Nanobody mutations at an interface with L-serine ammonia-lyase

The target was the beta subunit of an iron-sulfur-dependent L-serine ammonia-lyase from Eubacteriales, or possibly one domain of it: MDVSIFSVLGPVMIGPSSSHTAGAARLSKAAARIAGGRIKKVSFGLHGSFAKTYKGHATDKALLAGVLGLDEQDENIIRSYELADKSGLKYEFYTTDLGDVHENSVKMDFLMQDGRTVSVTGSSVGGGEIEILEKRYDSLF

The starting binder was a 113-residue nanobody, numbered here sequentially rather than by an antibody scheme: DVQLVESGGGLVQPGGSLRLSCAASESIIPDNSMAWYRQGPGEQRELVAVIFIHGGTIYADSVKGRFTISRDNAKNMVYLLMSNLRPEDTAVYYCNRNRRGPWGQGTQVTVSS

Predicted structure:
Amino acid sequence: MDVSIFSVLGPVMIGPSSSHTAGAARLSKAAARIAGGRIKKVSFGLHGSFAKTYKGHATDKALLAGVLGLDEQDENIIRSYELADKSGLKYEFYTTDLGDVHENSVKMDFLMQDGRTVSVTGSSVGGGEIEILEKRYDSLF
Amino acid sequence: DVQLVESGGGLVQPGGSLRLSCAASESIIPDNSMAWYRQGPGEQRELVAVIFIHGGTIYADSVKGRFTISRDNAKNMVYLLMSNLRPEDTAVYYCNRNRRGPWGQGTQVTVSS
């Protein structure tokens, strides 16, 4: 008898479990790397499927975890809000229409500690793949 | 896989200080949150300190005010400065970007008079 039958009957198992959460975490980590420095605040503009389901699929936690620098398989992804709050990363989430892009798209606006602004828009396109659609440096959010 | 090499441990008297270092075989430290863990005899590995890529840190309550985690991205190094050491800090210390490994051999810290 494998463990999967008992996971239905037992307590909720917590940790990174889906390609959707892994893709989101990879995407935001790539965006943070593009921003290139110490981040003061990140604003996530959620498009399409991300906007409709993020609270129910742990997508918000995964996006935040990637900006924190957590590995996409890190069991602490579920604690991303706590980790951000305790470590002083400011964040917000809002919904937006990014036009004719993949339904799992997000705009990430970074305010850096040194005052620079960086905007990265990207998509989690399935199979764990990500695409960077746009980068703007020192942009007018 | 990335190899992690911890160093700087040793035998120290209570109240003493040590600085631990962690080197990675690949340039992973600048792009990841990094943490120090410790494991005492017969105990589970426990989180000691975390440094996130935005520069923020979190410490276990037992070490707040005594330990400082830092990193040098140019050198691909993470450090743990330990001061006012106590016998209960005796453990093997490990650095890692996650709890599941791979783990290095660690560095032994022994606090005894």
């Amino acid at each position: 008898m494998d463990v999967s039958i008992f996971s239905v009957l037992g307590p909720v198992m917590i940790g990174p479990s889906s390609s959707h959460t892994a893709g989101a975490a990879r995407l935001s980590k790539a965006a943070a790397r593009i921003a290139g420095g110490r981040i003061k605040k990140v604003s996530f503009g959620l498009h399409g499927s991300f906007a409709k389901t993020y609270k129910g699929h742990a997508t918000d936690k995964a996006l935040l975890a990637g900006v924190l620098g957590l590995d996409e398989q890190d069991e602490n992804i579920i604690r991303s809000y706590e980790l951000a709050d305790k470590s002083g990363l400011k964040y917000e989430f809002y919904t937006t229409d990014l036009g004719d892009v993949h339904e799992n798209s997000v705009k990430m606006d970074f305010l850096m500690q040194d005052g620079r602004t960086v905007s990265v828009t990207g998509s989690s396109v399935g199979g764990g793949e990500i695409e960077i659609l746009e980068k703007r440096y020192d942009s007018l959010f | 896989d990335v190899q992690l090499v911890e160093s700087g441990g040793g035998l120290v008297q209570p109240g003493g200080s040590l600085r631990l270092s962690c080197a990675a075989s690949e340039s992973i430290i600048p792009d990841n949150s990094m943490a120090w863990y410790r494991q005492g005899p017969g105990e589970q590995r426990e989180l000691v300190a975390v440094i996130f890529i935005h520069g923020g840190t979190i410490y276990a309550d037992s070490v707040k005010g005594r330990f400082t985690i830092s990193r040098d991205n140019a050198k691909n190094m993470v450090y743990l400065l330990m001061s006012n050491l106590r016998p209960e800090d005796t453990a093997v210390y490990y650095c890692n970007r996650n709890r599941r490994g791979p783990w290095g051999q660690g560095t032994q810290v022994t606090v005894s008079s």

All structures and binding effects were computed rather than measured, and they may be mistaken.

The site combined hydrophobic side chains with exposed backbone. In the binder's CDR2 loop, Phe52, Ile53, His54 and Ile58 covered a patch around target Leu68, Leu83 and Ser87. The backbones of binder Ile53 and Ser33 hydrogen-bonded to those of target Leu68 and Gly69, respectively. In CDR1, Asp31 formed a salt bridge with target Arg33, and Asn32 hydrogen-bonded to target Lys29.

Round 1 changed Ile53 to Ala, Asn98 to Phe and Arg99 to Ser. Ile53 had rested against target Val67, Leu68 and Gly69, while Asn98 and Arg99, in CDR3, only grazed target Asp74 and Glu75, respectively. The predicted interaction gained strength over the starting design, and this variant became the current lead. Ala53 gave up the packing but kept the backbone bond, Phe98 settled against target Leu70, Asn76 and Leu83, and Ser99 made little contact. Binder His54 traded packing on target Ile39 for a backbone hydrogen bond. An aromatic ring covering leucines was a plausible source of the gain, although no mutation was tested separately.

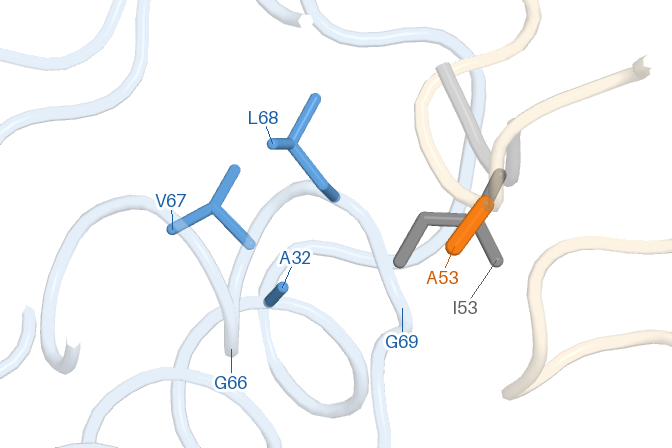
Ile53 to Ala near target Val67, Leu68 and Gly69, with the old side chain gray, the new one orange and target residues blue. Throughout, dashed lines are the polar contacts of just the one model drawn; the text goes by what most predictions agree on, which may be fewer bonds.

Round 2 changed Gly56 to Leu, at a CDR2 position that lightly touched target Ser87. With this mutation the modelled complex weakened greatly, and the lead was kept. The variant could not be placed reliably on the target. Perhaps there was no room for a side chain, or the loop needed backbone angles that glycine adopts most easily.

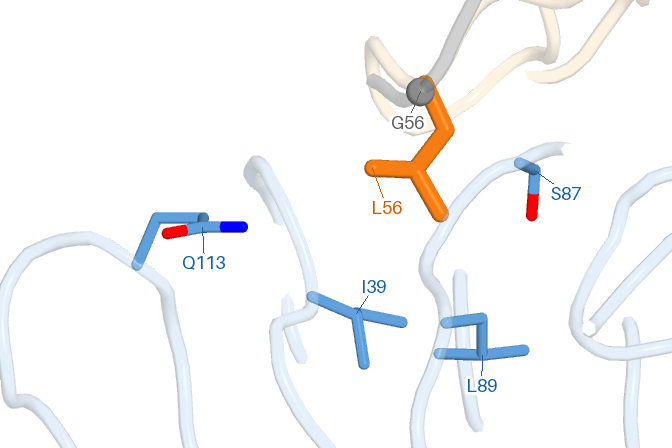
Gly56 to Leu, with target Ile39, Ser87 and Leu89.

Round 3 changed Ser99 to Pro in CDR3, where the serine brushed target Asp74 and Asn76. Swapped into the lead, proline impaired predicted binding and was dropped. It lay against Asn76, but binder Phe98 lost its own packing there, suggesting that the stiffer loop held the aromatic ring less favorably.

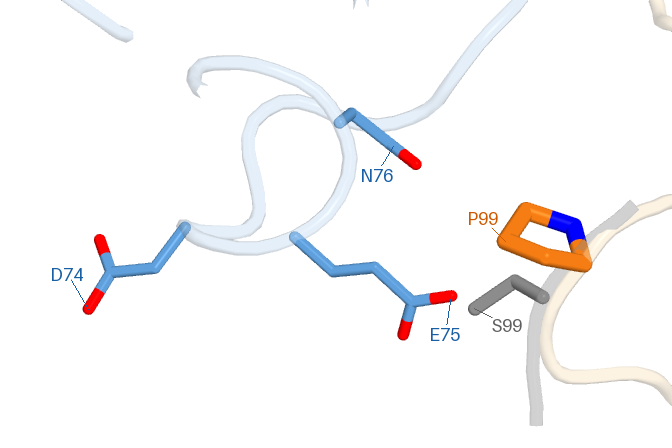
Ser99 to Pro beside target Asp74, Glu75 and Asn76.

Round 4 changed Gly56 to Val, again at the glancing contact with target Ser87. This binder was expected to grip far more loosely than the lead, which stayed in place. As with leucine, no dependable binding geometry emerged. Valine is shorter but branches close to the backbone, so either crowding or loop strain remained possible.

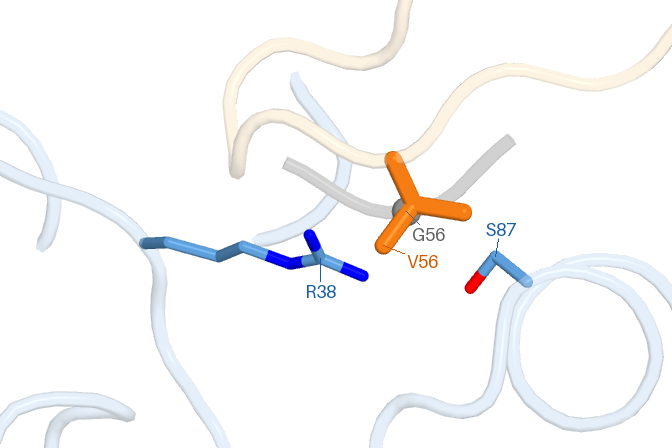
Gly56 to Val, with target Arg38 and Ser87.

Round 5 changed Gly101 to Phe, at a CDR3 position with no persistent target contact. On this prediction, binding was about the same, and the mutation was not adopted. The ring found no steady partner either, which probably explained why the extra hydrophobic surface bought nothing.

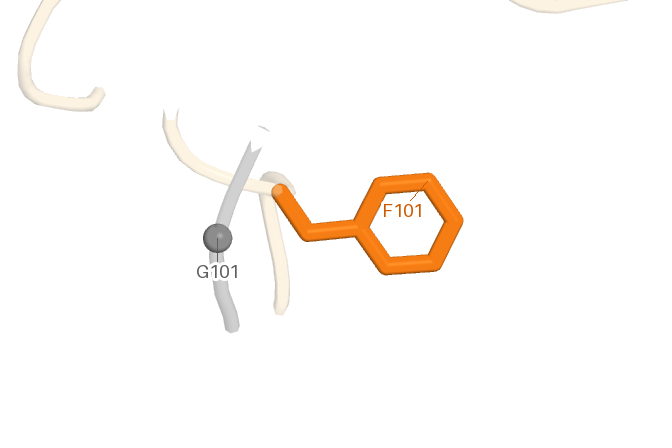
Gly101 to Phe, with no target residue close enough to draw.

Round 6 combined Ser33 to Ala, His54 to Asn and Ser99 to Val. Ser33 had hydrogen-bonded to the target backbone at Leu68 and Gly69. His54 had packed against target Leu68, Ser87 and Leu89 and bonded to Ser87 and Ile39, while Ser99 skimmed Asp74 and Asn76. Against the lead, the combination likely lost on predicted binding and was set aside. Ala33 kept its bond to Gly69 and packed there, and Val99 met target Asp74 and Glu75. Asn54 made only faint contacts, however, and binder Ile58 came off Ser87. Those losses looked the likeliest cause, though this round alone could not establish it.

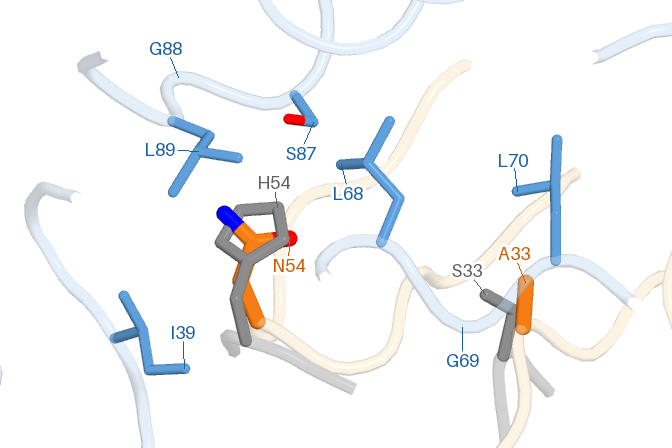
His54 to Asn and Ser33 to Ala, with target Ile39, Leu68, Gly69 and Ser87.

Round 7 changed Asp31 to Ser, Asn32 to Asp and Ser33 to Asp. These CDR1 residues had engaged target Arg33, Lys29 and the Leu68–Gly69 backbone, respectively. The computed interaction lost a great deal of strength against the lead, and the variant was discarded. Its position on the target was uncertain. Removing a salt bridge and putting a carboxylate near backbone carbonyls could both have contributed.

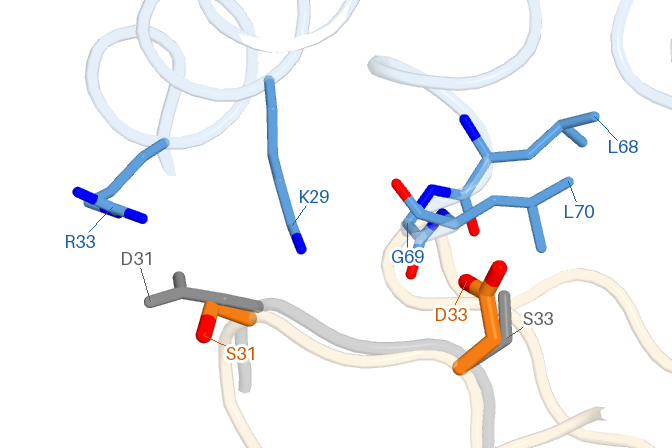
Ser33 to Asp and Asp31 to Ser, overlaid on the lead's pose near target Lys29, Arg33 and Gly69.

Round 8 changed Ser33 to Asp, Phe98 to Tyr and Ser99 to His. Ser33 had bonded to the target backbone, Phe98 had covered target Leu70, Asn76 and Leu83, and Ser99 had sat loosely by Asp74 and Asn76. Owing to these mutations, the predicted complex weakened sharply, so the lead stood. There was no trustworthy pose to inspect. Asp33, shared with the previous round, was a suspect, but it was never tested alone.

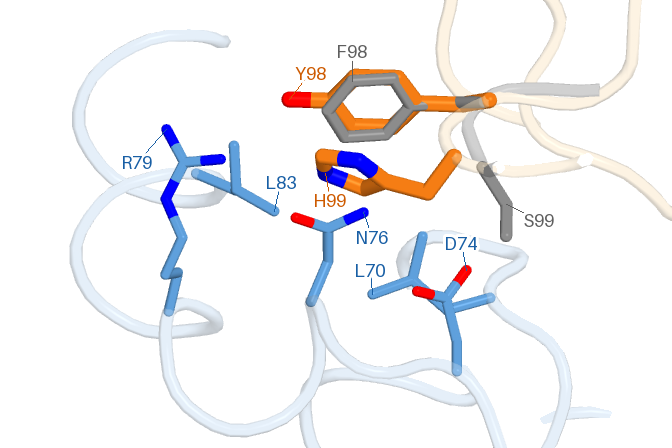
Ser99 to His and Phe98 to Tyr, overlaid on the lead's pose near target Leu70, Asp74, Asn76 and Leu83.

Round 9 made His54 to Asn alone, replacing the ring that lay against target Leu68, Ser87 and Leu89. The swap impaired modelled binding and was not kept. Asn54 again hardly reached its neighbors, the hydrogen bonds to target Ile39 and Ser87 disappeared, and binder Ile58 lost its packing on Ser87. Asparagine can mimic some of histidine's hydrogen bonding, but apparently could not fill the same space.

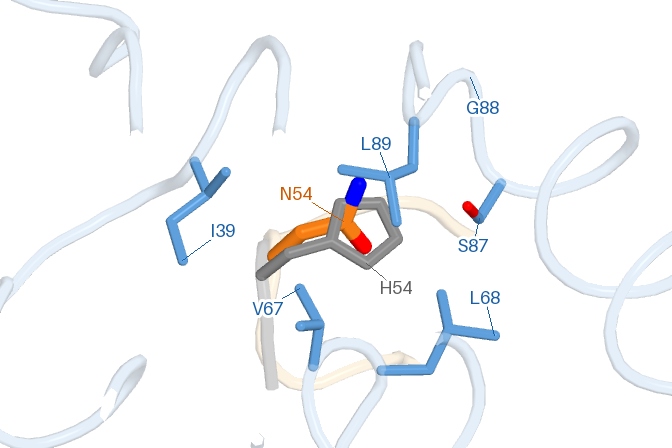
His54 to Asn among target Ile39, Leu68, Ser87 and Leu89.

Round 10 changed Ser33 to Arg, Gly56 to Ser and Thr57 to Ser. Ser33 had bonded to target Leu68 and Gly69, Gly56 had grazed Ser87, and Thr57 had grazed Lys86 and Ser87. The resulting binder was predicted to hold on much more loosely, and the lead was retained. No bound arrangement was convincing. Bulk at position 33 or the loss of Gly56 could each have been responsible.

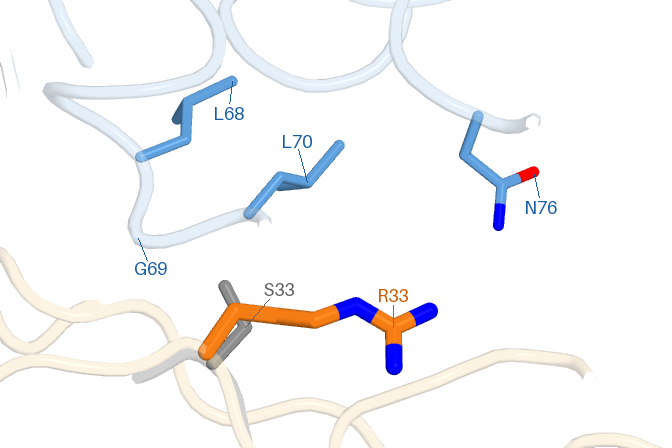
Ser33 to Arg, with target Leu68, Gly69, Leu70 and Asn76.

Round 11 changed Ile29 to Val in CDR1, Ala53 to Arg and Gly101 to Phe. Only Ala53 had a steady contact, its backbone bond to target Leu68. By this prediction the mutations made binding stronger, and all three entered the current lead. Arg53 kept that bond, packed against target Ala32 and Leu68, and hydrogen-bonded to the backbone of Ala32 and Gly37, while binder His54 lost its backbone bond to Ile39. Arginine suits such a spot because its long stem can pack while its tip donates hydrogen bonds to carbonyls. Val29 and Phe101 had no steady contacts, although an indirect contribution from them could not be excluded.

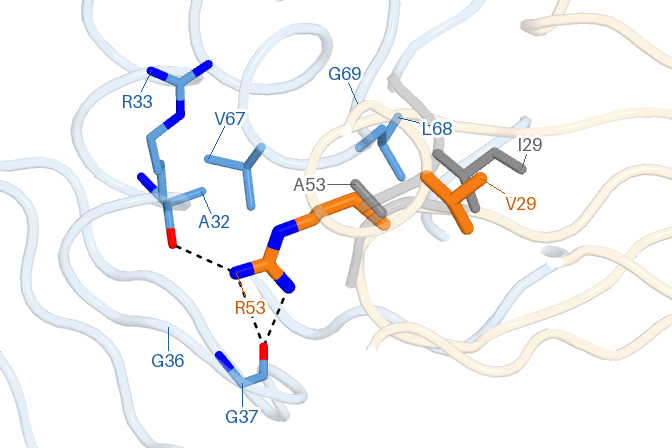
Ala53 to Arg and Ile29 to Val, with target Ala32, Gly37 and Leu68.

Round 12 changed Ser33 to Leu, Phe52 to Lys and His54 to Asn. Ser33 had bonded to the target backbone, Phe52 had covered target Leu68, Leu70, Leu83 and Ser87, and His54 had rested on Ile39, Ser87 and Leu89. Against the lead, this variant likely lost by a wide margin in computed binding, and it went no further. It had no well-defined pose. A charge among leucines would be costly, and it came with possible crowding at position 33 and the already unfavorable Asn54.

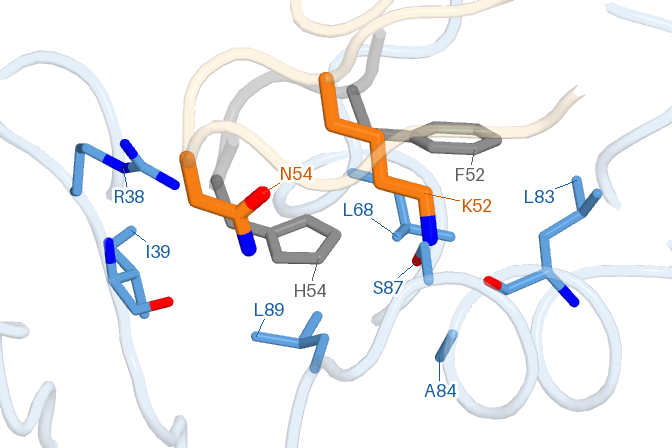
His54 to Asn and Phe52 to Lys, overlaid on the lead's pose near target Ile39, Leu68, Leu83 and Ser87.

Round 13 made Ser33 to Ala alone, at the residue hydrogen-bonded to target Leu68 and Gly69. The predicted interaction gained strength, and Ala33 joined the current lead. The bond to Leu68 went, but alanine kept the backbone bond to Gly69 and packed against that residue, while binder Arg53 gained contact with target Val67. A snug methyl group seemed worth more here than a hydroxyl, which must shed water to bind. In round 6, the accompanying mutations had probably masked this benefit.

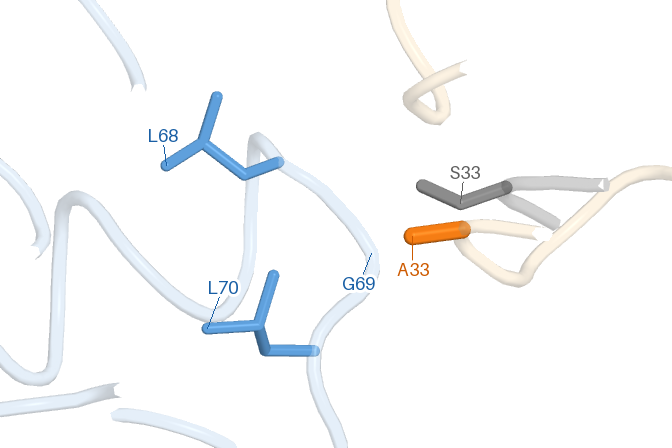
Ser33 to Ala beside target Leu68, Gly69 and Leu70.

Round 14 changed Phe52 to Tyr, on the patch formed by target Leu68, Leu70, Leu83 and Ser87. With the added hydroxyl the modelled complex weakened, so phenylalanine stayed. Tyrosine touched the same residues, and the contacts did not explain the loss. Burying a polar group among leucines was one possibility.

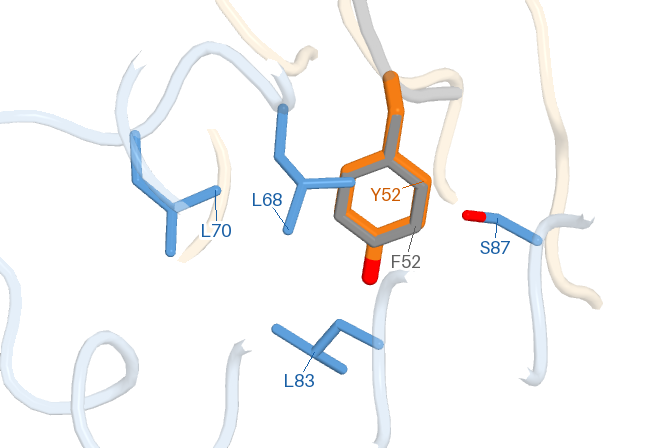
Phe52 to Tyr among target Leu68, Leu70, Leu83 and Ser87.

Round 15 changed Phe101 to Leu, where the ring had no lasting target contact. The swap left predicted binding essentially unaltered, and the lead kept Phe101. Leucine also stayed unengaged, and renewed packing of binder Arg53 on target Ala32 brought no evident benefit.

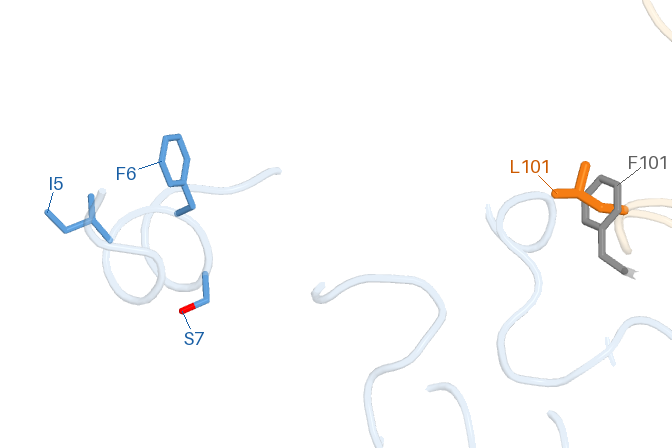
Phe101 to Leu, with target Ile5, Phe6 and Ser7.

Round 16 changed Arg53 to Phe, Thr57 to Trp and Phe98 to Arg. Arg53 had bonded to target Ala32, Gly37 and Leu68, Thr57 had brushed Lys86 and Ser87, and Phe98 had lain against Leu70 and Asn76. The expected grip was far looser than the lead's, and the variant was dropped. Phe53 packed broadly but lost the bonds to Ala32 and Gly37, and Trp57 remained peripheral. Binder Arg98 and Arg97 formed salt bridges with target Glu75 and Asp74, respectively, yet binder Phe52 left Leu70, Asn32 lost its bond to Lys29, and Asp31 exchanged packing on Arg33 for a backbone bond to Lys29. The new salt bridges apparently could not repay the lost hydrogen bonds and Leu70 packing.

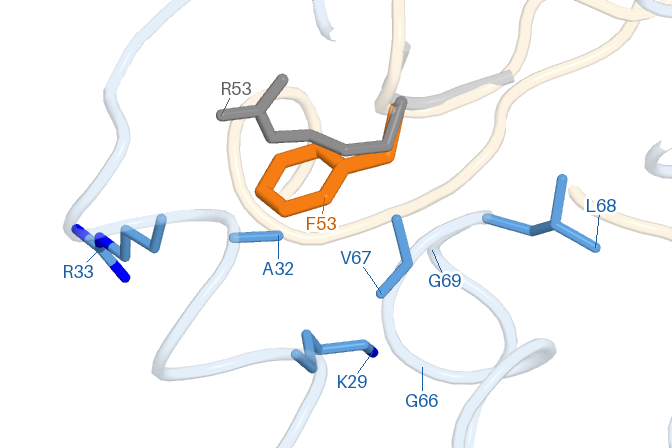
Arg53 to Phe, with target Ala32, Arg33, Val67, Leu68 and Gly69.

The best design overall came from round 13 and was predicted to bind far better than the start. It carried Val29, Ala33, Arg53, Phe98, Ser99 and Phe101: DVQLVESGGGLVQPGGSLRLSCAASESIVPDNAMAWYRQGPGEQRELVAVIFRHGGTIYADSVKGRFTISRDNAKNMVYLLMSNLRPEDTAVYYCNRFSRFPWGQGTQVTVSS

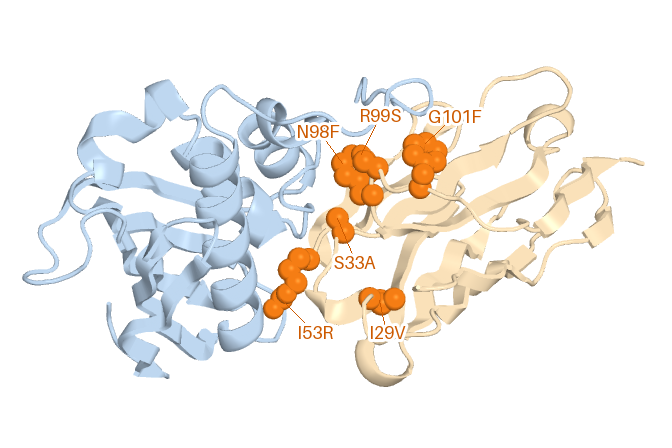
The final complex, with the target pale blue, the binder pale orange and side chains that differ from the start as orange spheres.

The predictions favored a binder that covered the target's leucines and paired with its exposed backbone. That meant phenylalanine at binder positions 52 and 98 around target Leu70, Ile58 against target Leu83, and His54 against target Ser87 and Leu89. They favored a small alanine at 33 against target Gly69, glycine at 56, and arginine at 53 reaching target Ala32 and Gly37, though Arg53 and Phe98 were only introduced alongside other mutations. Polar contacts completed the final model, with binder Asp31, Asn32, Ser99 and Arg100 meeting target Arg33, Lys29, Asn76 and Asp71, respectively, while position 101 mattered little. The predictions argued against Tyr52, Asn54, Pro99 and especially leucine or valine at 56. Less directly, from combined mutations, they also argued against bulk or charge at 33 and charge in place of either interface phenylalanine.